# Fitting an antibody to the urokinase receptor

The surface this antibody covers is mostly beta strand, with hydrophobic side chains among charged ones and loops alongside. It belongs to a UPAR/Ly6 domain of the urokinase plasminogen activator surface receptor from Chlorocebus aethiops.

Target: LRCMQCKSNGDCRVEECALGQDLCRTTIVRMWEEGEELELVEKSCTHSEKTNRTMSYRTGLKITSLTEVVCGLDLCNQGNSGRAVTFSRSRY

Starting antibody Fv: VH: EVQLVQSGAEVKKPGSSVKVSCKASGYLFDVHWIHWVRQAPGQGLEWIGEIIPFVSFANYNQKFKDRATLTVDKSTSTAYMELSSLRSEDTAVYYCARLQFDENSDNLQNIWGQGTLVTVSS VL: DIQMTQSPSSVSASVGDRVTITCKASQGISNSLAWYQQKPGKSPKLLIYAADKLASGVPSRFSDSGSGTDFTLTISSLQPEDFATYFCQQRLRKPKTFGGGTKVEIK

Predicted starting complex, target first:
Amino acid sequence: LRCMQCKSNGDCRVEECALGQDLCRTTIVRMWEEGEELELVEKSCTHSEKTNRTMSYRTGLKITSLTEVVCGLDLCNQGNSGRAVTFSRSRY
Amino acid sequence: EVQLVQSGAEVKKPGSSVKVSCKASGYLFDVHWIHWVRQAPGQGLEWIGEIIPFVSFANYNQKFKDRATLTVDKSTSTAYMELSSLRSEDTAVYYCARLQFDENSDNLQNIWGQGTLVTVSS
Amino acid sequence: DIQMTQSPSSVSASVGDRVTITCKASQGISNSLAWYQQKPGKSPKLLIYAADKLASGVPSRFSDSGSGTDFTLTISSLQPEDFATYFCQQRLRKPKTFGGGTKVEIK
Repeated sequence: LRCMQCKSNGDCRVEECALGQDLCRTTIVRMWEEGEELELVEKSCTHSEKTNRTMSYRTGLKITSLTEVVCGLDLCNQGNSGRAVTFSRSRY
Repeated sequence: EVQLVQSGAEVKKPGSSVKVSCKASGYLFDVHWIHWVRQAPGQGLEWIGEIIPFVSFANYNQKFKDRATLTVDKSTSTAYMELSSLRSEDTAVYYCARLQFDENSDNLQNIWGQGTLVTVSS
Repeated sequence: DIQMTQSPSSVSASVGDRVTITCKASQGISNSLAWYQQKPGKSPKLLIYAADKLASGVPSRFSDSGSGTDFTLTISSLQPEDFATYFCQQRLRKPKTFGGGTKVEIK
């Protein structure tokens, strides 16, 4: 299985997955704080037991939203969940 | 029970680097911010930065941005703070903490490590 | 950076006294203020967050008043276990700065 491997800073390459890594992941963190929004995206191979998950929480005036989606086809985490190929830079 | 357990005290020479570890247990490590704070002897607290393990993203106090590096190892639920180019004024207790306020009554928000004394001999 | 100025730097008081500690921000921080207690040799402990909300397990003798730039922590009846140093922290903007601390000493 091949997956996209992307760091949150926008550096991407194709990763050949290790034994037991049968899924590709896309991991998204969104933060909202006082009218500022930041989105960070990470991609890689991941373990076959991983499933989709979403979590949101508020810490005072800050909102943190975390999303992880997995897929099982070659390079399936490639492409345009527009957030996945367009990385937000920190504005802080 | 939720815990943050830090590595032991270190003695360093000026110009060297230190890497402090902070092992988390009892909660979902990757979804919560970890903060790093230091306290020089007899002094107040100073915020170094924060990291969200989910995507290994860190924000830094600008004072430390050129010398501090925050990382995580999600497989061991461990956060790291590395400070380079050490000076005698970097002598302090370094804390990791989960500094997050609970919006419902069921969660603990602020958990601190026990602190790691780093001594830089001049 | 938002500077946090605490006063006094220390106070000596007897058990049962009312103790007040002030914290002033250099800019408005709304209610994004936390108070911490630190005993010698220990890590800080959260007392109050969002300016007026008590953390879990904190005695009701601790309270805060104020908003914007001026905040006051009050200990209504000082107990022997309250001997400690107290810090405020603003959490509105990075870096999330702390006040200089107030040492509460029991006479």

Every structure and outcome here comes from prediction, not measurement. Heavy-chain residues carry H:, light-chain residues L:, and target residues no prefix. Numbering runs sequentially along each chain, without an antibody numbering scheme.

## Round 1: H:valine 31 to tyrosine, H:tryptophan 33 to arginine, H:glutamine 100 to threonine, L:leucine 92 to lysine

How do these swaps affect the starting design?

They are expected to hurt badly. Originally H:Val31 rests against Met55 and Leu66, H:Trp33 against Met31 and Lys62, H:Gln100 against Tyr57 and Thr59, and L:Leu92 against Glu34. The variant has no reliable placement. An arginine near positive Lys62 may contribute.

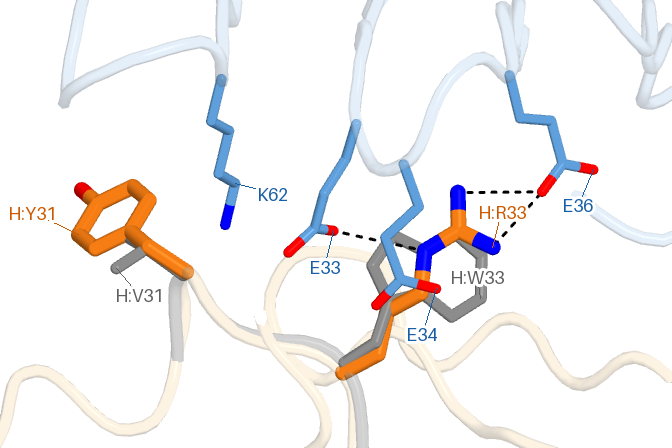
H:tryptophan 33 to arginine and H:valine 31 to tyrosine, with the old binder overlaid on the new pose, old side chains gray, new ones orange, and target Glu33, Glu34 and Lys62 blue. Only one of the repeated predictions is pictured each time, with dashes for its possible hydrogen bonds; the text follows the consensus of the predictions, so the two can differ.

## Round 2: H:aspartate 30 to tyrosine, H:valine 31 to tyrosine, L:leucine 92 to lysine, L:lysine 94 to aspartate

What comes of two tyrosines and rearranged light-chain charges?

The set is predicted to be strongly deleterious, with no dependable pose, so the start stays. It removes the H:Asp30 salt bridge to Arg53 and repeats two swaps from round 1, leaving the cause unresolved.

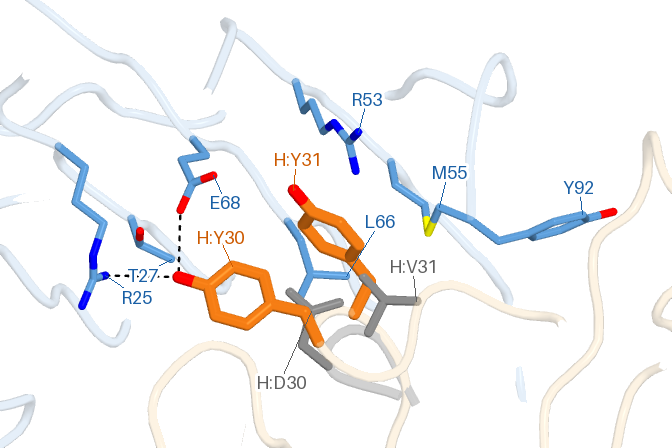
H:valine 31 to tyrosine and H:aspartate 30 to tyrosine, with Arg53, Met55 and Leu66.

## Round 3: H:isoleucine 52 to leucine, H:phenylalanine 54 to valine, H:asparagine 59 to glutamine, L:lysine 96 to tryptophan

What if CDR-H2 is reshaped and CDR-L3 takes an aromatic ring?

This is expected to help, and all four swaps carry forward. H:Leu52 reaches Val29, while H:Val54 keeps only Thr27 and Leu66 of the phenylalanine's many neighbors. H:Gln59 adds a hydrogen bond to Lys62. L:Trp96 trades a Glu33 salt bridge for packing against Thr59, and plausibly relieves repulsion from Lys62.

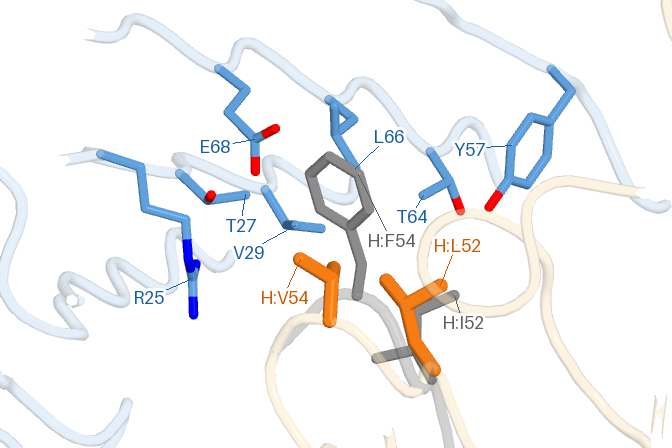
H:phenylalanine 54 to valine and H:isoleucine 52 to leucine, with Thr27, Val29 and Leu66.

## Round 4: H:asparagine 104 to aspartate, L:arginine 91 to serine

Does a more negative binder fare differently?

The pair is predicted to be roughly neutral and is not kept. Neither residue at H:104 holds a steady contact. L:Arg91 makes a backbone hydrogen bond with Gly60, whereas serine only grazes that loop.

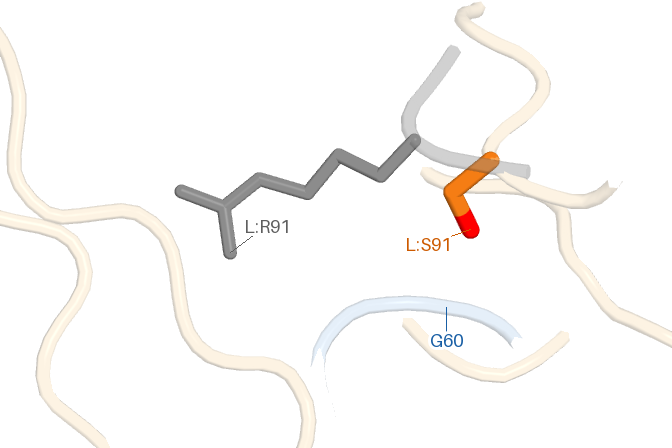
L:arginine 91 to serine, with Gly60.

## Round 5: H:glutamine 100 to valine, H:aspartate 102 to tyrosine, L:tryptophan 96 to leucine

How does a less polar CDR-H3 pair with a smaller L:96?

It is expected to hurt slightly. H:Tyr102 gains packing against Tyr57 and Arg58, but H:Val100 loses the glutamine's contact with Tyr57, and L:Leu96 leaves Thr59. The gains may nearly offset the losses.

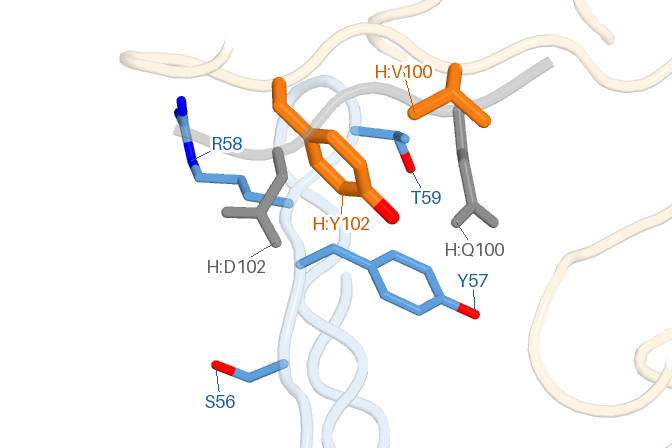
H:aspartate 102 to tyrosine and H:glutamine 100 to valine, with Tyr57, Arg58 and Thr59.

## Round 6: H:valine 31 to glutamine, H:valine 55 to arginine, H:leucine 99 to glutamine

What happens when three aliphatic side chains turn polar?

The predicted effect is severely deleterious, and no trustworthy pose emerges. In the best design so far, H:Val31 covers Met55 and Leu66, and H:Val55 covers Val29 and Leu40. Burying polar groups against these greasy patches is probably costly.

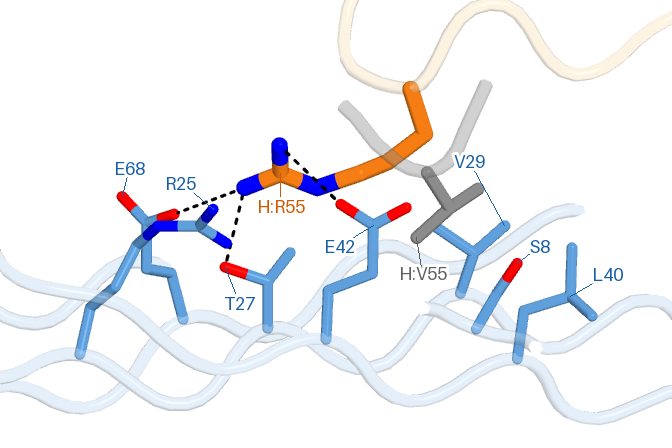
H:valine 55 to arginine, with Val29, Leu40 and Glu42.

## Round 7: H:tryptophan 33 to phenylalanine, H:valine 54 to glutamate, H:phenylalanine 57 to tyrosine

How do two altered rings and an acid fare?

They are expected to hurt greatly, leaving the pose uncertain. Phenylalanine cannot make H:Trp33's hydrogen bond to Thr64, and tyrosine adds a hydroxyl where H:Phe57 meets Met31, Leu38 and Leu40. Glutamate may bury a charge where H:Val54 touches Thr27 and Leu66.

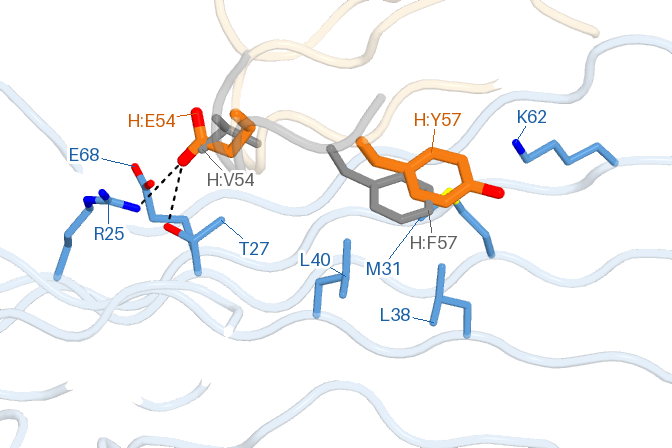
H:valine 54 to glutamate and H:phenylalanine 57 to tyrosine, with Thr27, Met31 and Leu40.

## Round 8: H:tryptophan 33 to glutamine, H:phenylalanine 101 to glutamate, L:tryptophan 96 to threonine

Can polar residues stand in for three aromatics?

The exchange is predicted to be deleterious. H:Glu101 gains a salt bridge to Arg58, but H:Gln33 merely brushes Met31, Tyr57, Lys62 and Thr64, which tryptophan covers, and L:Thr96 loses Thr59. Lost packing seems to outweigh new charge pairing.

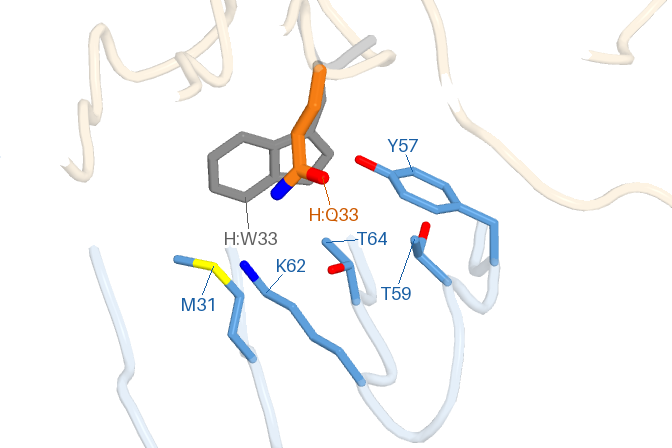
H:tryptophan 33 to glutamine, with Met31, Tyr57, Lys62 and Thr64.

## Round 9: H:phenylalanine 57 to isoleucine, H:phenylalanine 101 to histidine, L:lysine 94 to tyrosine

What follows from replacing two phenylalanines and a lysine?

The set is predicted to be beneficial and joins the best design so far. H:Ile57 keeps Met31 and Leu40 while releasing Leu38. H:His101 exchanges a backbone bond to Arg58 for packing against Tyr57 and a hydrogen bond to Thr59, and H:Asp102 now pairs with the Arg58 backbone.

L:Tyr94 lies against Glu33 and Lys62 and hydrogen-bonds to the latter. Replacing a like charge beside Lys62 with a bonding partner may explain part of the gain.

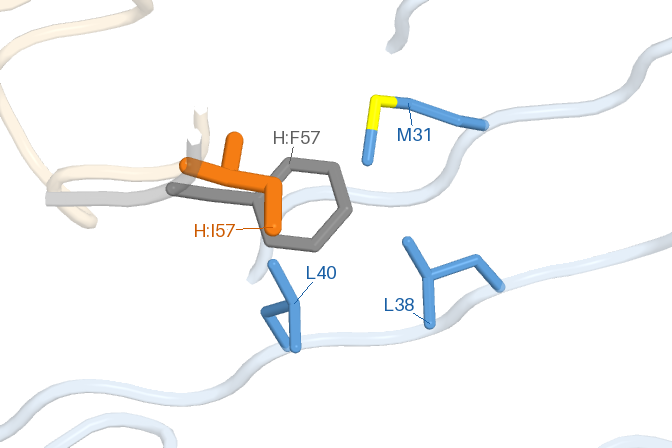
H:phenylalanine 57 to isoleucine, with Met31, Leu38 and Leu40.

## Round 10: H:valine 55 to tryptophan, L:arginine 93 to histidine

What does a new ring on each chain do?

Together they are expected to hurt sharply, with no convincing pose. Tryptophan may be too large for H:Val55's place among Val29, Leu40 and Glu42. Shorter, mostly uncharged histidine is unlikely to reproduce L:Arg93's salt bridge to Glu34.

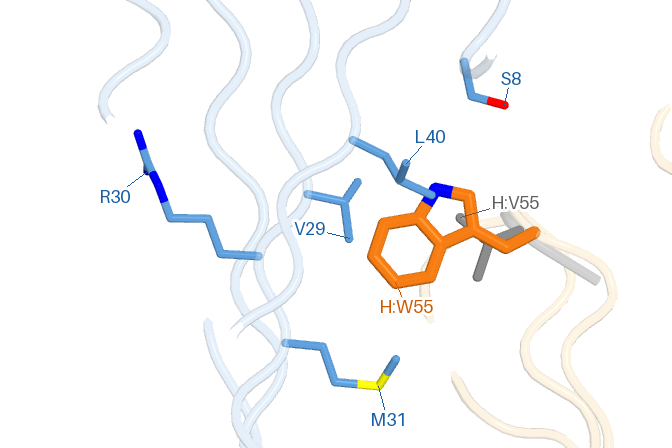
H:valine 55 to tryptophan, with Val29 and Leu40 and the old binder overlaid on the new pose.

## Round 11: H:aspartate 102 to leucine, H:asparagine 104 to leucine, L:arginine 93 to tyrosine

Do more hydrophobic CDR3 loops suit this surface?

These swaps are predicted to be highly deleterious, and the binder's placement is unreliable. They remove two salt bridges, H:Asp102 with Arg58 and L:Arg93 with Glu34, which probably matter more than H:Asn104's faint contacts with Ser56 and Tyr57.

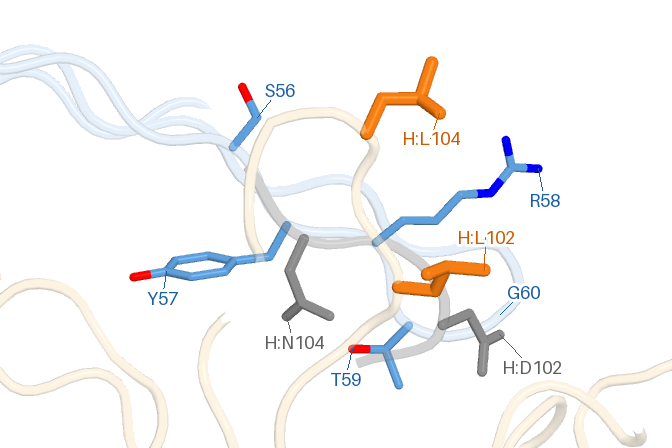
H:aspartate 102 to leucine and H:asparagine 104 to leucine, with Ser56, Tyr57 and Arg58.

## Round 12: H:valine 31 to phenylalanine, H:tryptophan 33 to phenylalanine, H:isoleucine 57 to tyrosine, H:histidine 101 to phenylalanine

How does the interface respond to four aromatic swaps?

The prediction is about neutral, so none is kept. H:Phe31 retains Met55 and Leu66 while adding Arg53 and Glu68, and H:Tyr57 regains Leu38. Possibly balancing this, H:Phe33 and H:Phe101 lose hydrogen bonds to Thr64 and Thr59, respectively. Tolerance of H:Phe33 and H:Tyr57 here casts suspicion on round 7's glutamate, though the backgrounds differ.

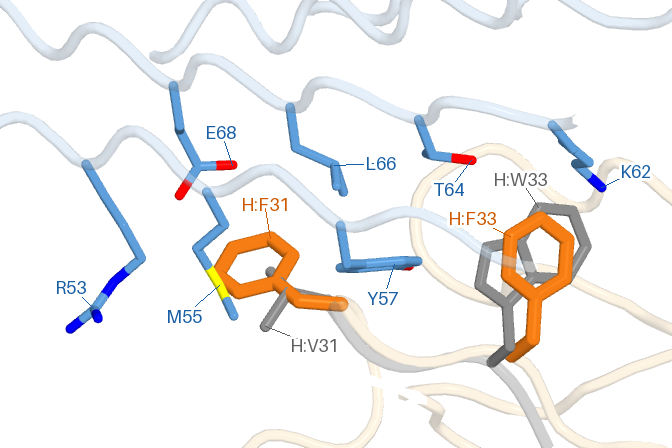
H:valine 31 to phenylalanine and H:tryptophan 33 to phenylalanine, with Met55, Tyr57, Thr64 and Leu66.

## Round 13: H:leucine 52 to phenylalanine, H:valine 54 to tyrosine

What about two rings in CDR-H2?

They are expected to hurt substantially, and the pose cannot be trusted. H:Leu52 and H:Val54 sit against Val29 and Thr27. Since the start accommodates phenylalanine at H:54, the trouble may be the ring at H:52, the added hydroxyl or their combined bulk.

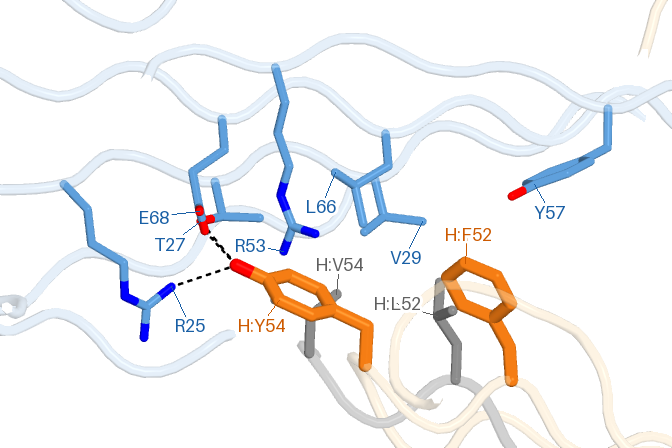
H:valine 54 to tyrosine and H:leucine 52 to phenylalanine, with Thr27, Val29 and Leu66.

## Round 14: H:valine 31 to phenylalanine, H:histidine 101 to phenylalanine, H:glutamate 103 to aspartate, H:serine 105 to glutamate

What if two of round 12's swaps accompany acidic ones in CDR-H3?

The result is predicted to be strongly deleterious, and the pose shifts. H:Phe31 packs as in round 12, and H:Phe101 meets Arg58. However, H:Asp103 loses glutamate's salt bridge and backbone bond to Arg58, while H:Glu105 loses serine's bonds to Ser56. Detachment from this strand is a likely cause.

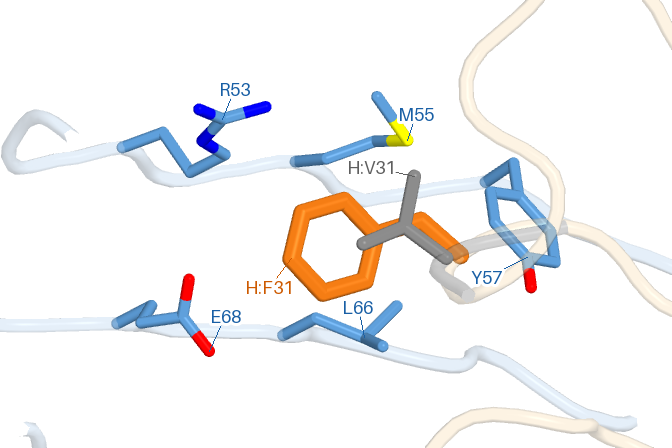
H:valine 31 to phenylalanine, with Arg53, Met55, Leu66 and Glu68.

## Round 15: H:serine 105 to aspartate, L:arginine 93 to isoleucine

How does adding an acid while removing a base turn out?

It is expected to hurt. H:Asp105 preserves serine's contacts with Met55 and Ser56 and adds a hydrogen bond. L:Ile93 loses the Glu34 salt bridge and scarcely reaches Leu61, making it the likelier, though unproven, cause.

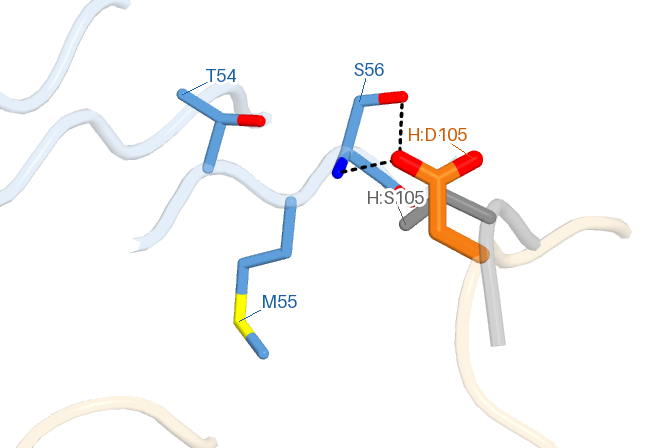
H:serine 105 to aspartate, with Thr54, Met55 and Ser56.

## Round 16: H:valine 54 to lysine, H:histidine 101 to tyrosine, H:serine 105 to threonine, H:aspartate 106 to leucine

What does a lysine in CDR-H2 do alongside a remodelled CDR-H3?

The combination is predicted to be very deleterious, with no credible pose. Lysine brings charge to H:Val54's site against Thr27, while larger side chains might disturb H:His101's bond to Thr59 and H:Ser105's bonds to Ser56. The contacts single out no culprit.

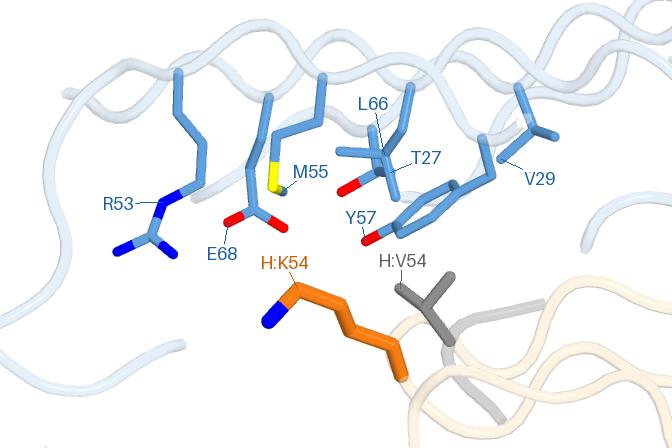
H:valine 54 to lysine, with Thr27, Arg53 and Leu66.

## Round 17: H:leucine 28 to aspartate, L:arginine 91 to serine

How does an acid in CDR-H1 combine with round 4's serine?

The pair is expected to help, and both swaps are kept. Where leucine only skims Arg53 and Met55, H:Asp28 forms salt bridges with Lys50 and Arg53, despite nearby Glu68. H:Asp30 gains one with Arg25. L:Ser91 gives up packing against Thr59 and a backbone bond to Gly60. The new charge pairs plausibly drive the gain, though neither swap is tested alone.

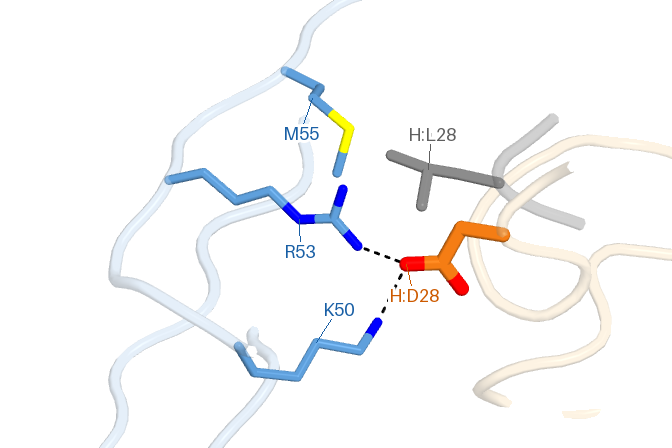
H:leucine 28 to aspartate, with Lys50, Arg53 and Met55.

## What does this target want from a binder?

The best design overall combines rounds 3, 9 and 17. It is predicted to be far better than the start, with a confidently modelled interface.

Final design: VH: EVQLVQSGAEVKKPGSSVKVSCKASGYDFDVHWIHWVRQAPGQGLEWIGEILPVVSIAQYNQKFKDRATLTVDKSTSTAYMELSSLRSEDTAVYYCARLQHDENSDNLQNIWGQGTLVTVSS VL: DIQMTQSPSSVSASVGDRVTITCKASQGISNSLAWYQQKPGKSPKLLIYAADKLASGVPSRFSDSGSGTDFTLTISSLQPEDFATYFCQQSLRYPWTFGGGTKVEIK

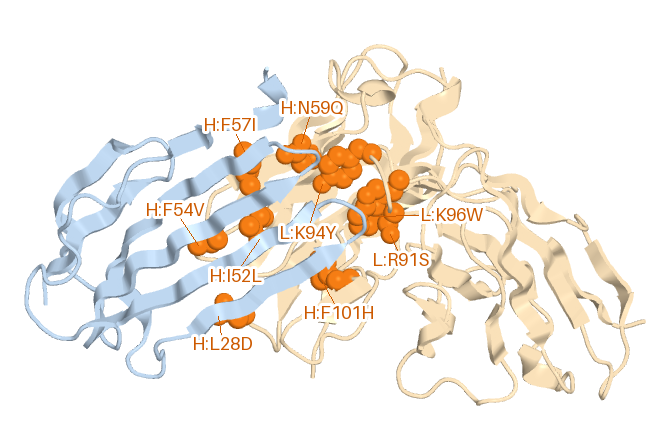
The final complex, with the target pale blue, the binder pale orange and side chains that differ from the start as orange spheres.

The predictions favor hydrophobic cover for Val29, Met31, Leu40, Met55 and Leu66, supplied by aliphatic residues at H:31, H:52, H:55 and H:57 together with H:Trp33. Compact H:Val54 sits against Thr27. Rings can be tolerated at H:31 and H:57.

Along Ser56 to Thr59, they favor a hydrogen-bonding CDR-H3, with histidine at H:101, acids at H:102 and H:103 facing Arg58, and a small polar residue at H:105. Elsewhere they favor matched charges, with H:Asp28 near Lys50 and Arg53 and L:Arg93 near Glu34, plus uncharged aromatics at L:94 and L:96.

They disfavor positive charge beside Lys62, charged residues at H:54 or H:55, large rings at H:52 or H:55, and losing the salt bridges to Arg58 and Glu34. Because every round combines swaps, these preferences for individual positions remain inferences.